# A nanobody against a BrnT family toxin

Our starting design is a nanobody that lays its CDR3 loop along a helix and adjoining loop of a BrnT family toxin from Sphingomonadales. Every structure here is computed, and every verdict on binding comes from prediction rather than measurement.

The target: MRYSYDEAKRARILQERGLDLADAERVFEGFYLSRADVKHSGEERRTITVGMLNDEVVVLVIWTPRDGERRIITMWKANEKERKRYHEQRDRSG

The starting binder: QVQLQESGGGLVQPGGSLRLSCAASGSISSKNIMGWYRQVPGKERELVATITHSDTRLFADSARGRFTISRGNAKNTVYLQMNNLKPEDTAVYYCWSRRYYSSGETTWGQGTQVTVSS

Modelled complex:
Amino acid sequence: MRYSYDEAKRARILQERGLDLADAERVFEGFYLSRADVKHSGEERRTITVGMLNDEVVVLVIWTPRDGERRIITMWKANEKERKRYHEQRDRSG
Amino acid sequence: QVQLQESGGGLVQPGGSLRLSCAASGSISSKNIMGWYRQVPGKERELVATITHSDTRLFADSARGRFTISRGNAKNTVYLQMNNLKPEDTAVYYCWSRRYYSSGETTWGQGTQVTVSS
Repeated sequence: MRYSYDEAKRARILQERGLDLADAERVFEGFYLSRADVKHSGEERRTITVGMLNDEVVVLVIWTPRDGERRIITMWKANEKERKRYHEQRDRSG
Repeated sequence: QVQLQESGGGLVQPGGSLRLSCAASGSISSKNIMGWYRQVPGKERELVATITHSDTRLFADSARGRFTISRGNAKNTVYLQMNNLKPEDTAVYYCWSRRYYSSGETTWGQGTQVTVSS
């Protein structure tokens, strides 16, 4: 699986949020949950994936499929409710 | 509280070099991201160089090949080595830092003026 992202956006997200879009592929290497981004109104559908980086932090990755790759749009740190929900689902899958 | 102090700015001729330093006072995590941005009055700021928590280095296109970013041994200092300076590099240069994974805000320095003039 290939991954891509905008390098200028990567630098901004690092500075603004302390997250690196280059790490998004690690989220897909562990337990993750995906859903459609129903708030997006454009032609390009986005997917929200919730997973964990380095067994340390739960994140939300927003991405879209493009020609055999995942185009990473942005990444957010999960809030407390999202983190708890993720751990509950991960524990049940176990 | 972490505070950032820049030094090393000044006046230099085109083609010259400067080394900017940014020292943090207070506790710095080994997971800190650090970097530099610059601003010319009346223009948007530009993120010039970043060194990530894993020591990967990112550069703006205008800086690539001419600038280098590095950490000091204690990881509480970051350096910006600027070579082959051009008049377009004239700006106030600000250091910044934040923790990787943190919801905390970015810490900014006070800035140091770099002037490249023939």

Numbering is sequential along each chain, without an antibody scheme. The binder's Tyr101 pairs backbones with target Gly18 and lies against target Leu53, Glu56 and Val57. Binder Trp96 rests on target Gln15, and binder Lys31 forms a salt bridge with target Glu56.

We compare each variant with the best design so far, the reference. Replacements always name binder positions.

## T52W+R99H+Y100T+S103D

Thr52 and Arg99 only graze the target. Tyr100 covers target Gly18 through Asp20 and hydrogen-bonds to Asp23, while Ser103 bonds to target Lys77. Were the binder to take on these replacements, we would predict a loss of binding. No reliable pose emerges, so contacts cannot tell us why.

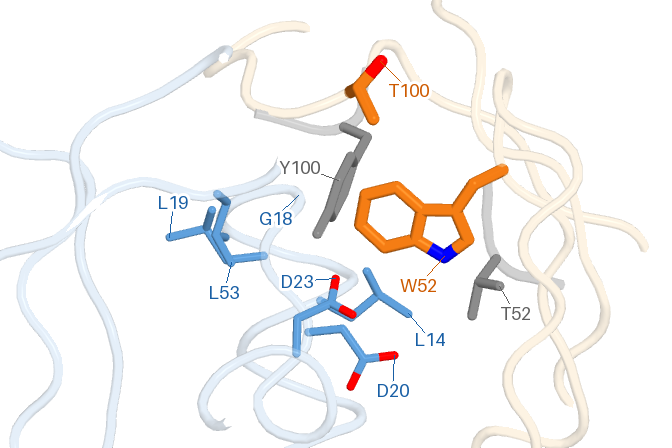
Y100T and T52W near target Leu14, Gly18, Asp20 and Asp23, with old side chains gray, new ones orange and target residues blue. Each close-up shows one of several predicted models, with close polar atoms joined by dashes; the discussion ignores those that don't recur across predictions.

## S54R+R98K+S103N+T106G

Ser54 has no steady partner, Arg98 spans target Gln15 through Gly18, and Ser103 and Thr106 hydrogen-bond to target Lys77 and Gln15, respectively. This variant is predicted to bind more tightly, and becomes the reference.

Arg54 now hydrogen-bonds to target Asn54, despite the like charge of target Arg26 nearby. Lys98 keeps most of its footprint, while Asn103 and Gly106 give up their predecessors' bonds. The added CDR2 contact may help, but we cannot credit any single replacement.

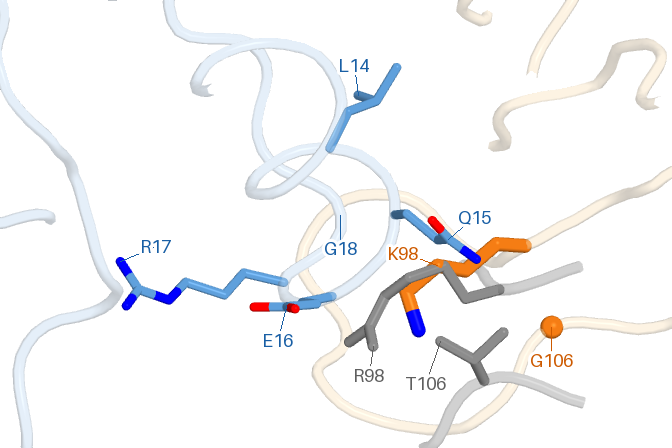
R98K and T106G beside target Leu14 through Gly18.

## K31R+R54K+R99P+Y101K

In CDR1, Lys31 pairs with target Glu56. Arg54 bonds to target Asn54, Arg99 brushes target Gly18, and Tyr101 sits among target Leu19, Leu53 and Val57. Predicted affinity sinks far below the reference, with no dependable pose. A charge may suit that hydrophobic patch poorly, and proline could distort CDR3.

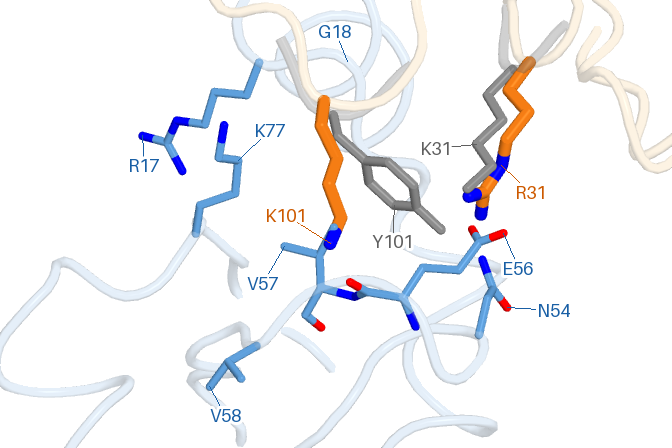
Y101K and K31R, overlaid on the earlier pose, near target Gly18, Glu56 and Val57.

## T56V+R99K+Y100V+Y101D

Thr56 skims target Arg10 and Asp20, Arg99 skims target Gly18, and both CDR3 tyrosines lie against the target's loop. With these replacements, we would expect a large loss of binding. The pose is unresolved, but aspartate plausibly sacrifices ring packing while bringing negative charge toward target Glu56.

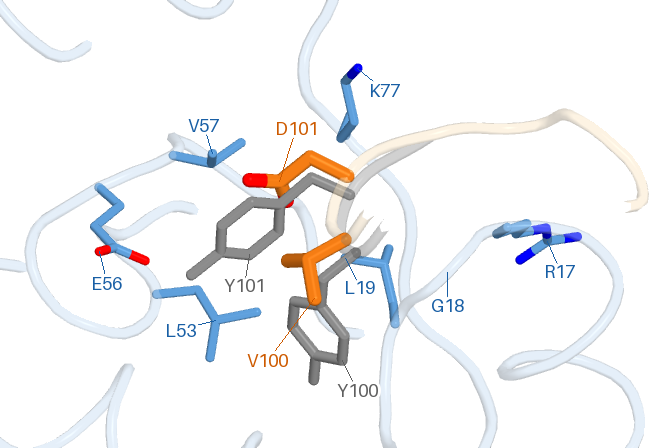
Y101D and Y100V, overlaid on the earlier pose, near target Leu19, Leu53 and Glu56.

## K98F+Y100P

Lys98 rests on target Gln15, Arg17 and Gly18, and Tyr100 hydrogen-bonds to target Asp20 and Asp23. The modelled variant binds far less tightly than the reference and has no trustworthy pose. Either a rigid ring or proline's constrained backbone could upset CDR3.

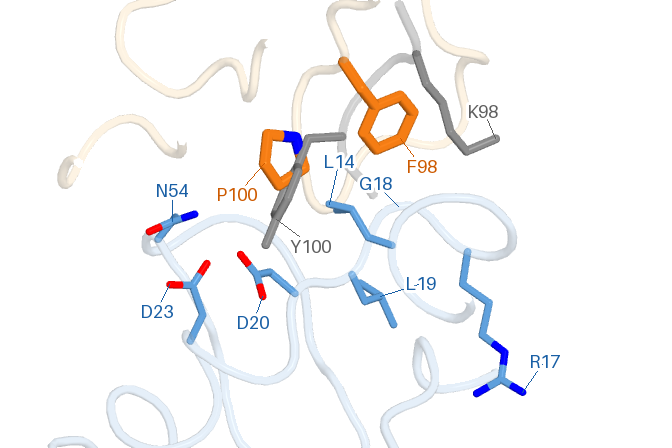
Y100P and K98F near target Arg17, Gly18 and Asp20.

## R54Q+Y101W

Arg54 and Tyr101 both hydrogen-bond to target Asn54, and the tyrosine also bonds to target Glu56. Predicted affinity stays about level, so we keep the reference. Trp101 preserves the backbone pairing and the contact with target Leu19 and Val57, while Gln54 finds target Glu56. Another large aromatic apparently serves here.

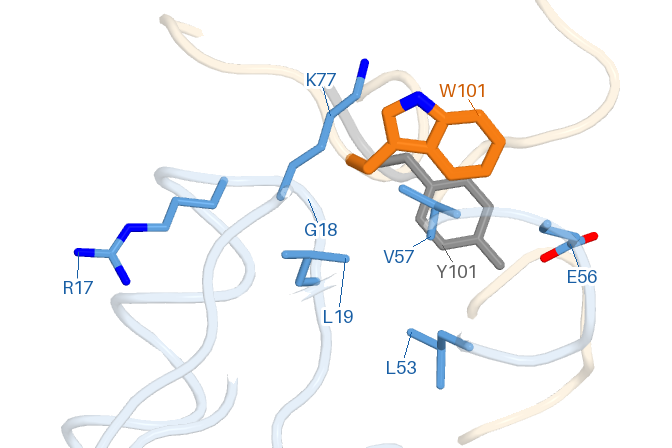
Y101W beside target Gly18, Leu19, Glu56 and Val57.

## I33F+T56L

Ile33, in CDR1, touches target Leu14 and Gly18, while CDR2's Thr56 sits at the edge of target Asp20 and Asp23. Were we to make both replacements, the predicted loss would be large. Phe33 keeps the same partners, but binder Tyr100 and Tyr101 shed contacts. Extra bulk may displace CDR3, and leucine offers the aspartates no hydrogen bond.

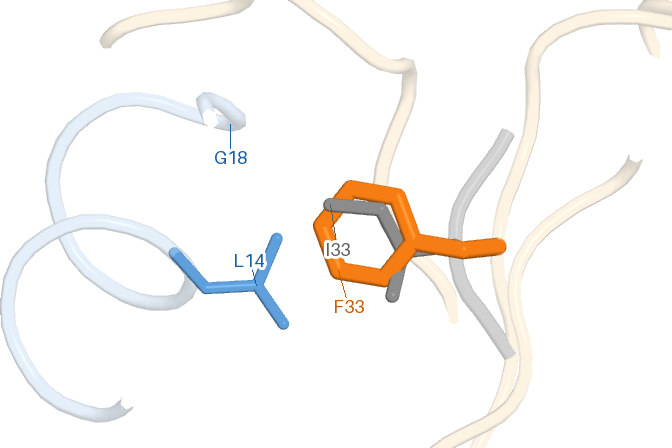
I33F beside target Leu14 and Gly18.

## R54S+Y100F

Arg54 reaches target Asn54, and Tyr100 bonds to target Asp20 and Asp23. This variant is computed to bind less tightly than the reference. Ser54 has no steady contact, and Phe100 retains only target Gly18. The shorter reach may cost something, as may a ring stripped of its hydroxyl near acidic residues.

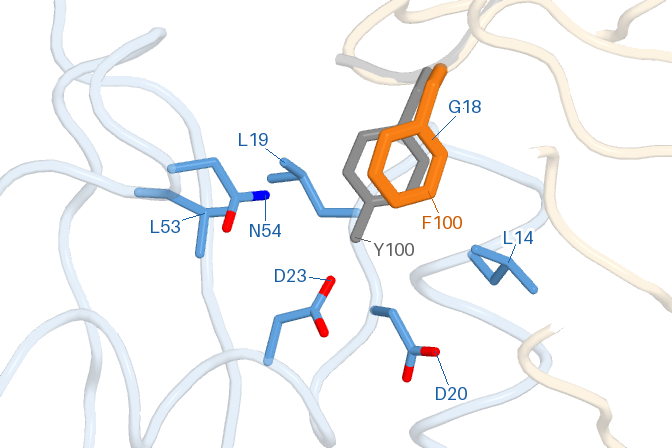
Y100F near target Gly18, Asp20 and Asp23.

## H53R+S102N

His53, in CDR2, hardly reaches target Glu56, and Ser102 pairs backbones with target Gly18. Expected affinity is roughly unchanged, and the reference stands. Arg53 gains a salt bridge to target Glu56 as binder Lys31 loses its own, which looks like an even trade. Asn102 shifts its backbone bond to target Arg17.

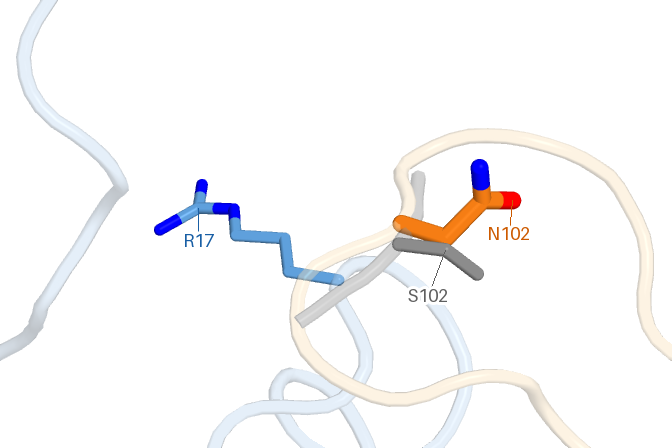
S102N beside target Arg17.

## K31R

Here we take Lys31 alone, the salt-bridge partner of target Glu56. With arginine instead, we would predict essentially no change, so lysine stays. The bridge survives, suggesting that either positive side chain will do.

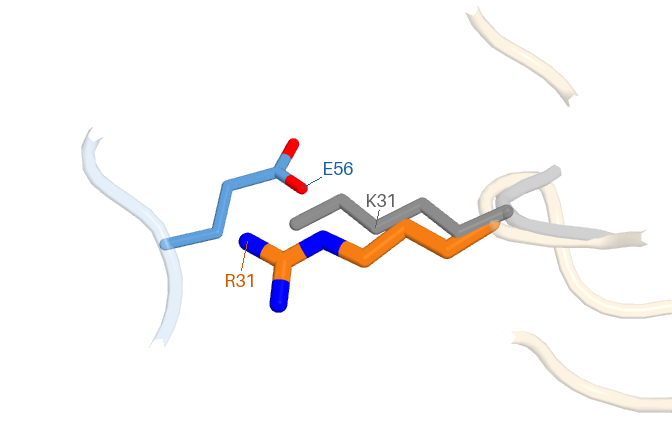
K31R beside target Glu56.

## T50N+L58F

These CDR2 residues face the target's helix, Thr50 against Leu14 and Leu58 against Arg10 and Ala11. The variant is predicted to bind much less tightly. Asn50 nearly loses target Leu14, and Phe58 trades target Ala11 for Glu7. Both may spoil a close nonpolar fit.

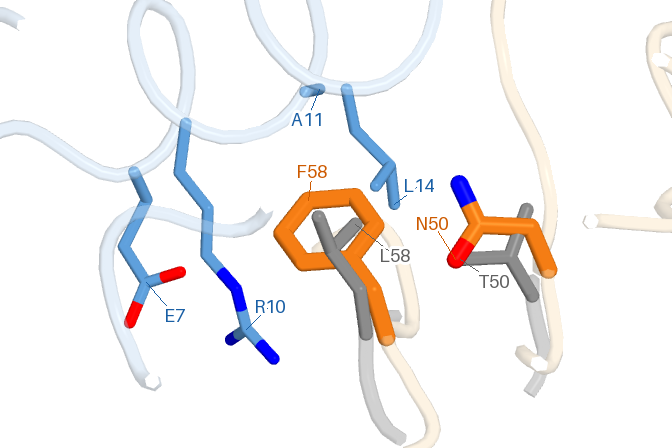
L58F and T50N along target Glu7, Arg10, Ala11 and Leu14.

## Y100W

Tyr100 lies over the target's loop, bonding to Asp23 and the backbone of Asp20. With tryptophan, modelled affinity falls far below the reference. The ring still covers the loop, but those bonds vanish, as does binder Tyr101's bond to target Lys77. The larger ring probably disturbs its neighbour's seating.

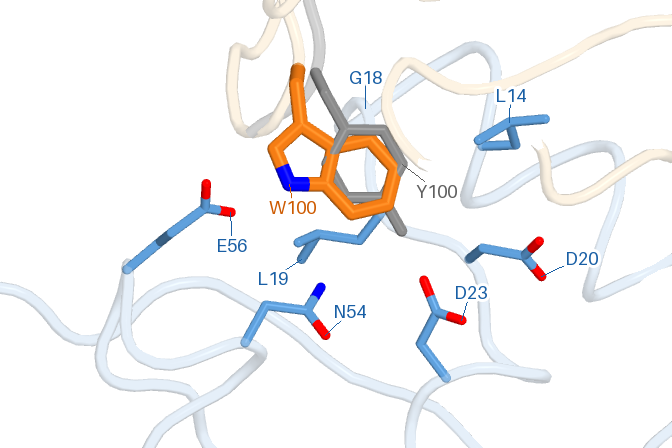
Y100W near target Gly18, Leu19, Asp20 and Asp23.

## K31R+R54S+Y101F+S102D

Lys31 pairs with target Glu56, Arg54 bonds to target Asn54, Tyr101 bonds to both, and Ser102 meets the target's backbone. Taken together, these replacements would bring a predicted loss of binding. The salt bridge and the backbone bonds to target Gly18 persist, but neither Ser54 nor Phe101 bonds to target Asn54. Those missing polar links are a plausible cause.

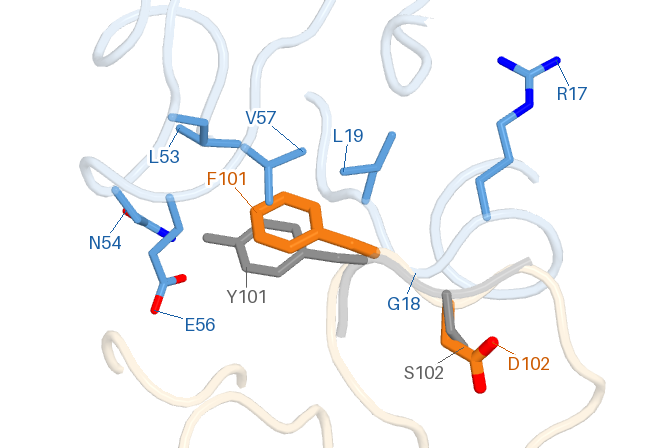
Y101F and S102D near target Gly18, Asn54 and Glu56.

## L58K+Y100W+S102T+N103G

Leu58 leans on target Arg10 and Ala11, Tyr100 and Ser102 engage the target's loop, and Asn103 grazes target Glu16 and Arg17. The variant is expected to bind far less tightly, and no convincing pose appears. Trp100 alone could account for that, though lysine beside target Arg10 may add repulsion.

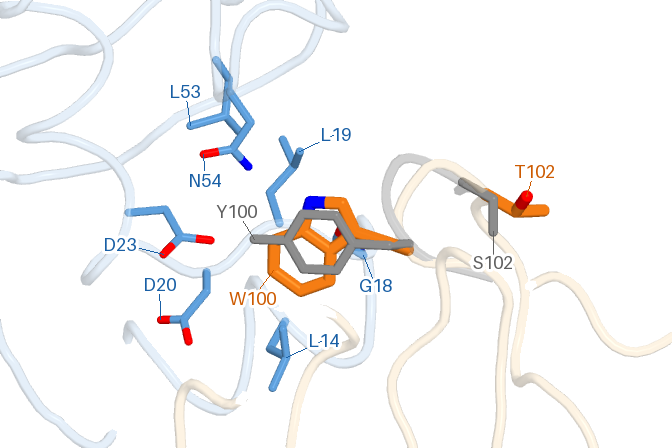
Y100W and S102T, overlaid on the earlier pose, near target Gly18, Asp20 and Asp23.

## W96Q+Y101F

Trp96, at the base of CDR3, rests against target Gln15, and Tyr101 bonds to target Asn54 and Glu56. Computed affinity drops far below the reference, leaving the pose uncertain. The earlier Phe101 variant stayed docked, so we may suspect the loss of tryptophan's broad surface.

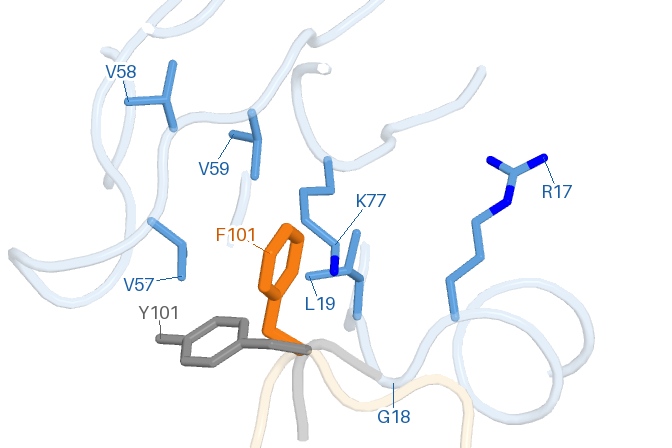
Y101F near target Gly18, Leu19, Val57 and Lys77.

## T56S

Thr56 makes only glancing contact with target Arg10, Asp20, Ala22 and Asp23. Were the binder to take serine here, we would predict improved binding, so this becomes the reference. Ser56 hydrogen-bonds to target Arg10 and Asp20. Dropping the methyl group likely lets the hydroxyl settle between these charged residues.

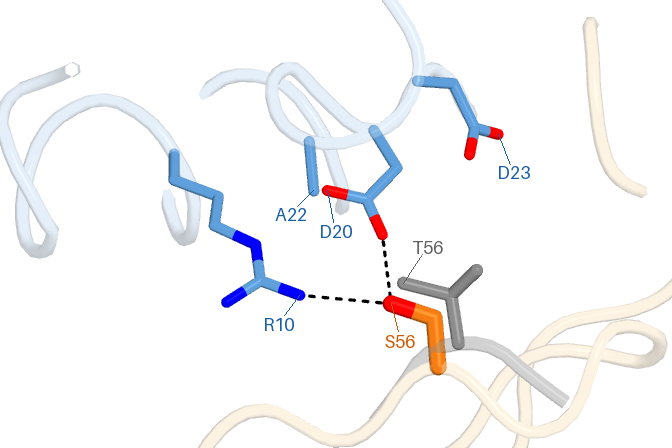
T56S among target Arg10, Asp20, Ala22 and Asp23.

## R57K+Y100S

Arg57, in CDR2, makes a backbone hydrogen bond to target Arg10, and Tyr100 covers target Gly18 through Asp20. This variant is predicted to bind more tightly, and we carry it forward.

Lys57 keeps the backbone bond, while Ser100 scarcely meets the target. Elsewhere, binder His53 bonds to target Glu56, and binder Ser102 adds a backbone bond to target Arg17. So the tyrosine is dispensable in this setting. A small residue may let the loops settle closer, though we cannot separate the two replacements.

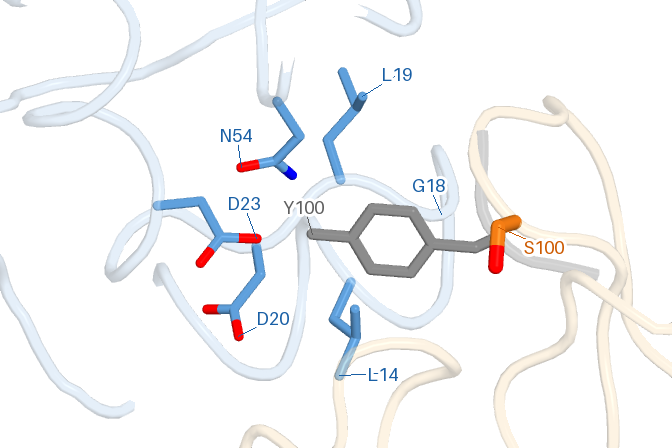
Y100S near target Gly18, Asp20 and Asp23.

## What this target wants

The best design carries S54R+T56S+R57K+R98K+Y100S+S103N+T106G and is predicted to bind far better than the start, with a confidently modelled interface.

Its sequence: QVQLQESGGGLVQPGGSLRLSCAASGSISSKNIMGWYRQVPGKERELVATITHRDSKLFADSARGRFTISRGNAKNTVYLQMNNLKPEDTAVYYCWSKRSYSNGEGTWGQGTQVTVSS

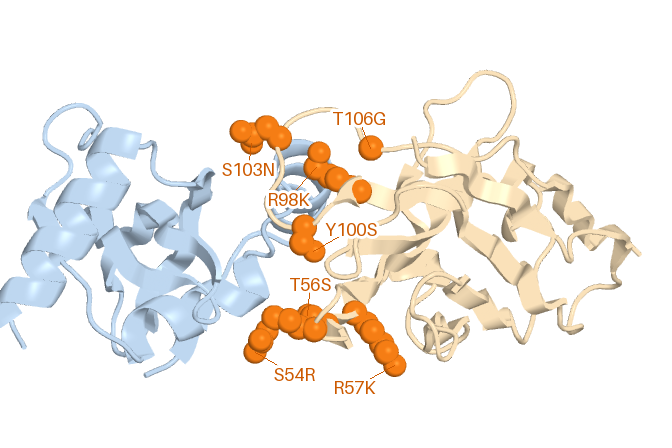
The final complex, target pale blue and binder pale orange, with side chains that differ from the start as orange spheres.

The predictions favor a large aromatic at binder position 101, tyrosine or possibly tryptophan, against target Leu19 and Val57, with CDR3 pairing backbones along target Glu16 through Gly18. They favor a small hydroxyl at binder 56, between target Arg10 and Asp20. A positive residue at binder 31 suits target Glu56, and a long polar one at 54 can reach target Asn54 or Glu56.

On evidence from combined replacements, they also favor keeping binder Ile33, Thr50, Leu58, Trp96 and Lys98 against the target's helix and loop, and avoiding charge at 101, proline in CDR3 and hydrophobic residues at 56. Binder position 100 can be serine, at least alongside Ser56 and Lys57, and the clearest single warning is against tryptophan there.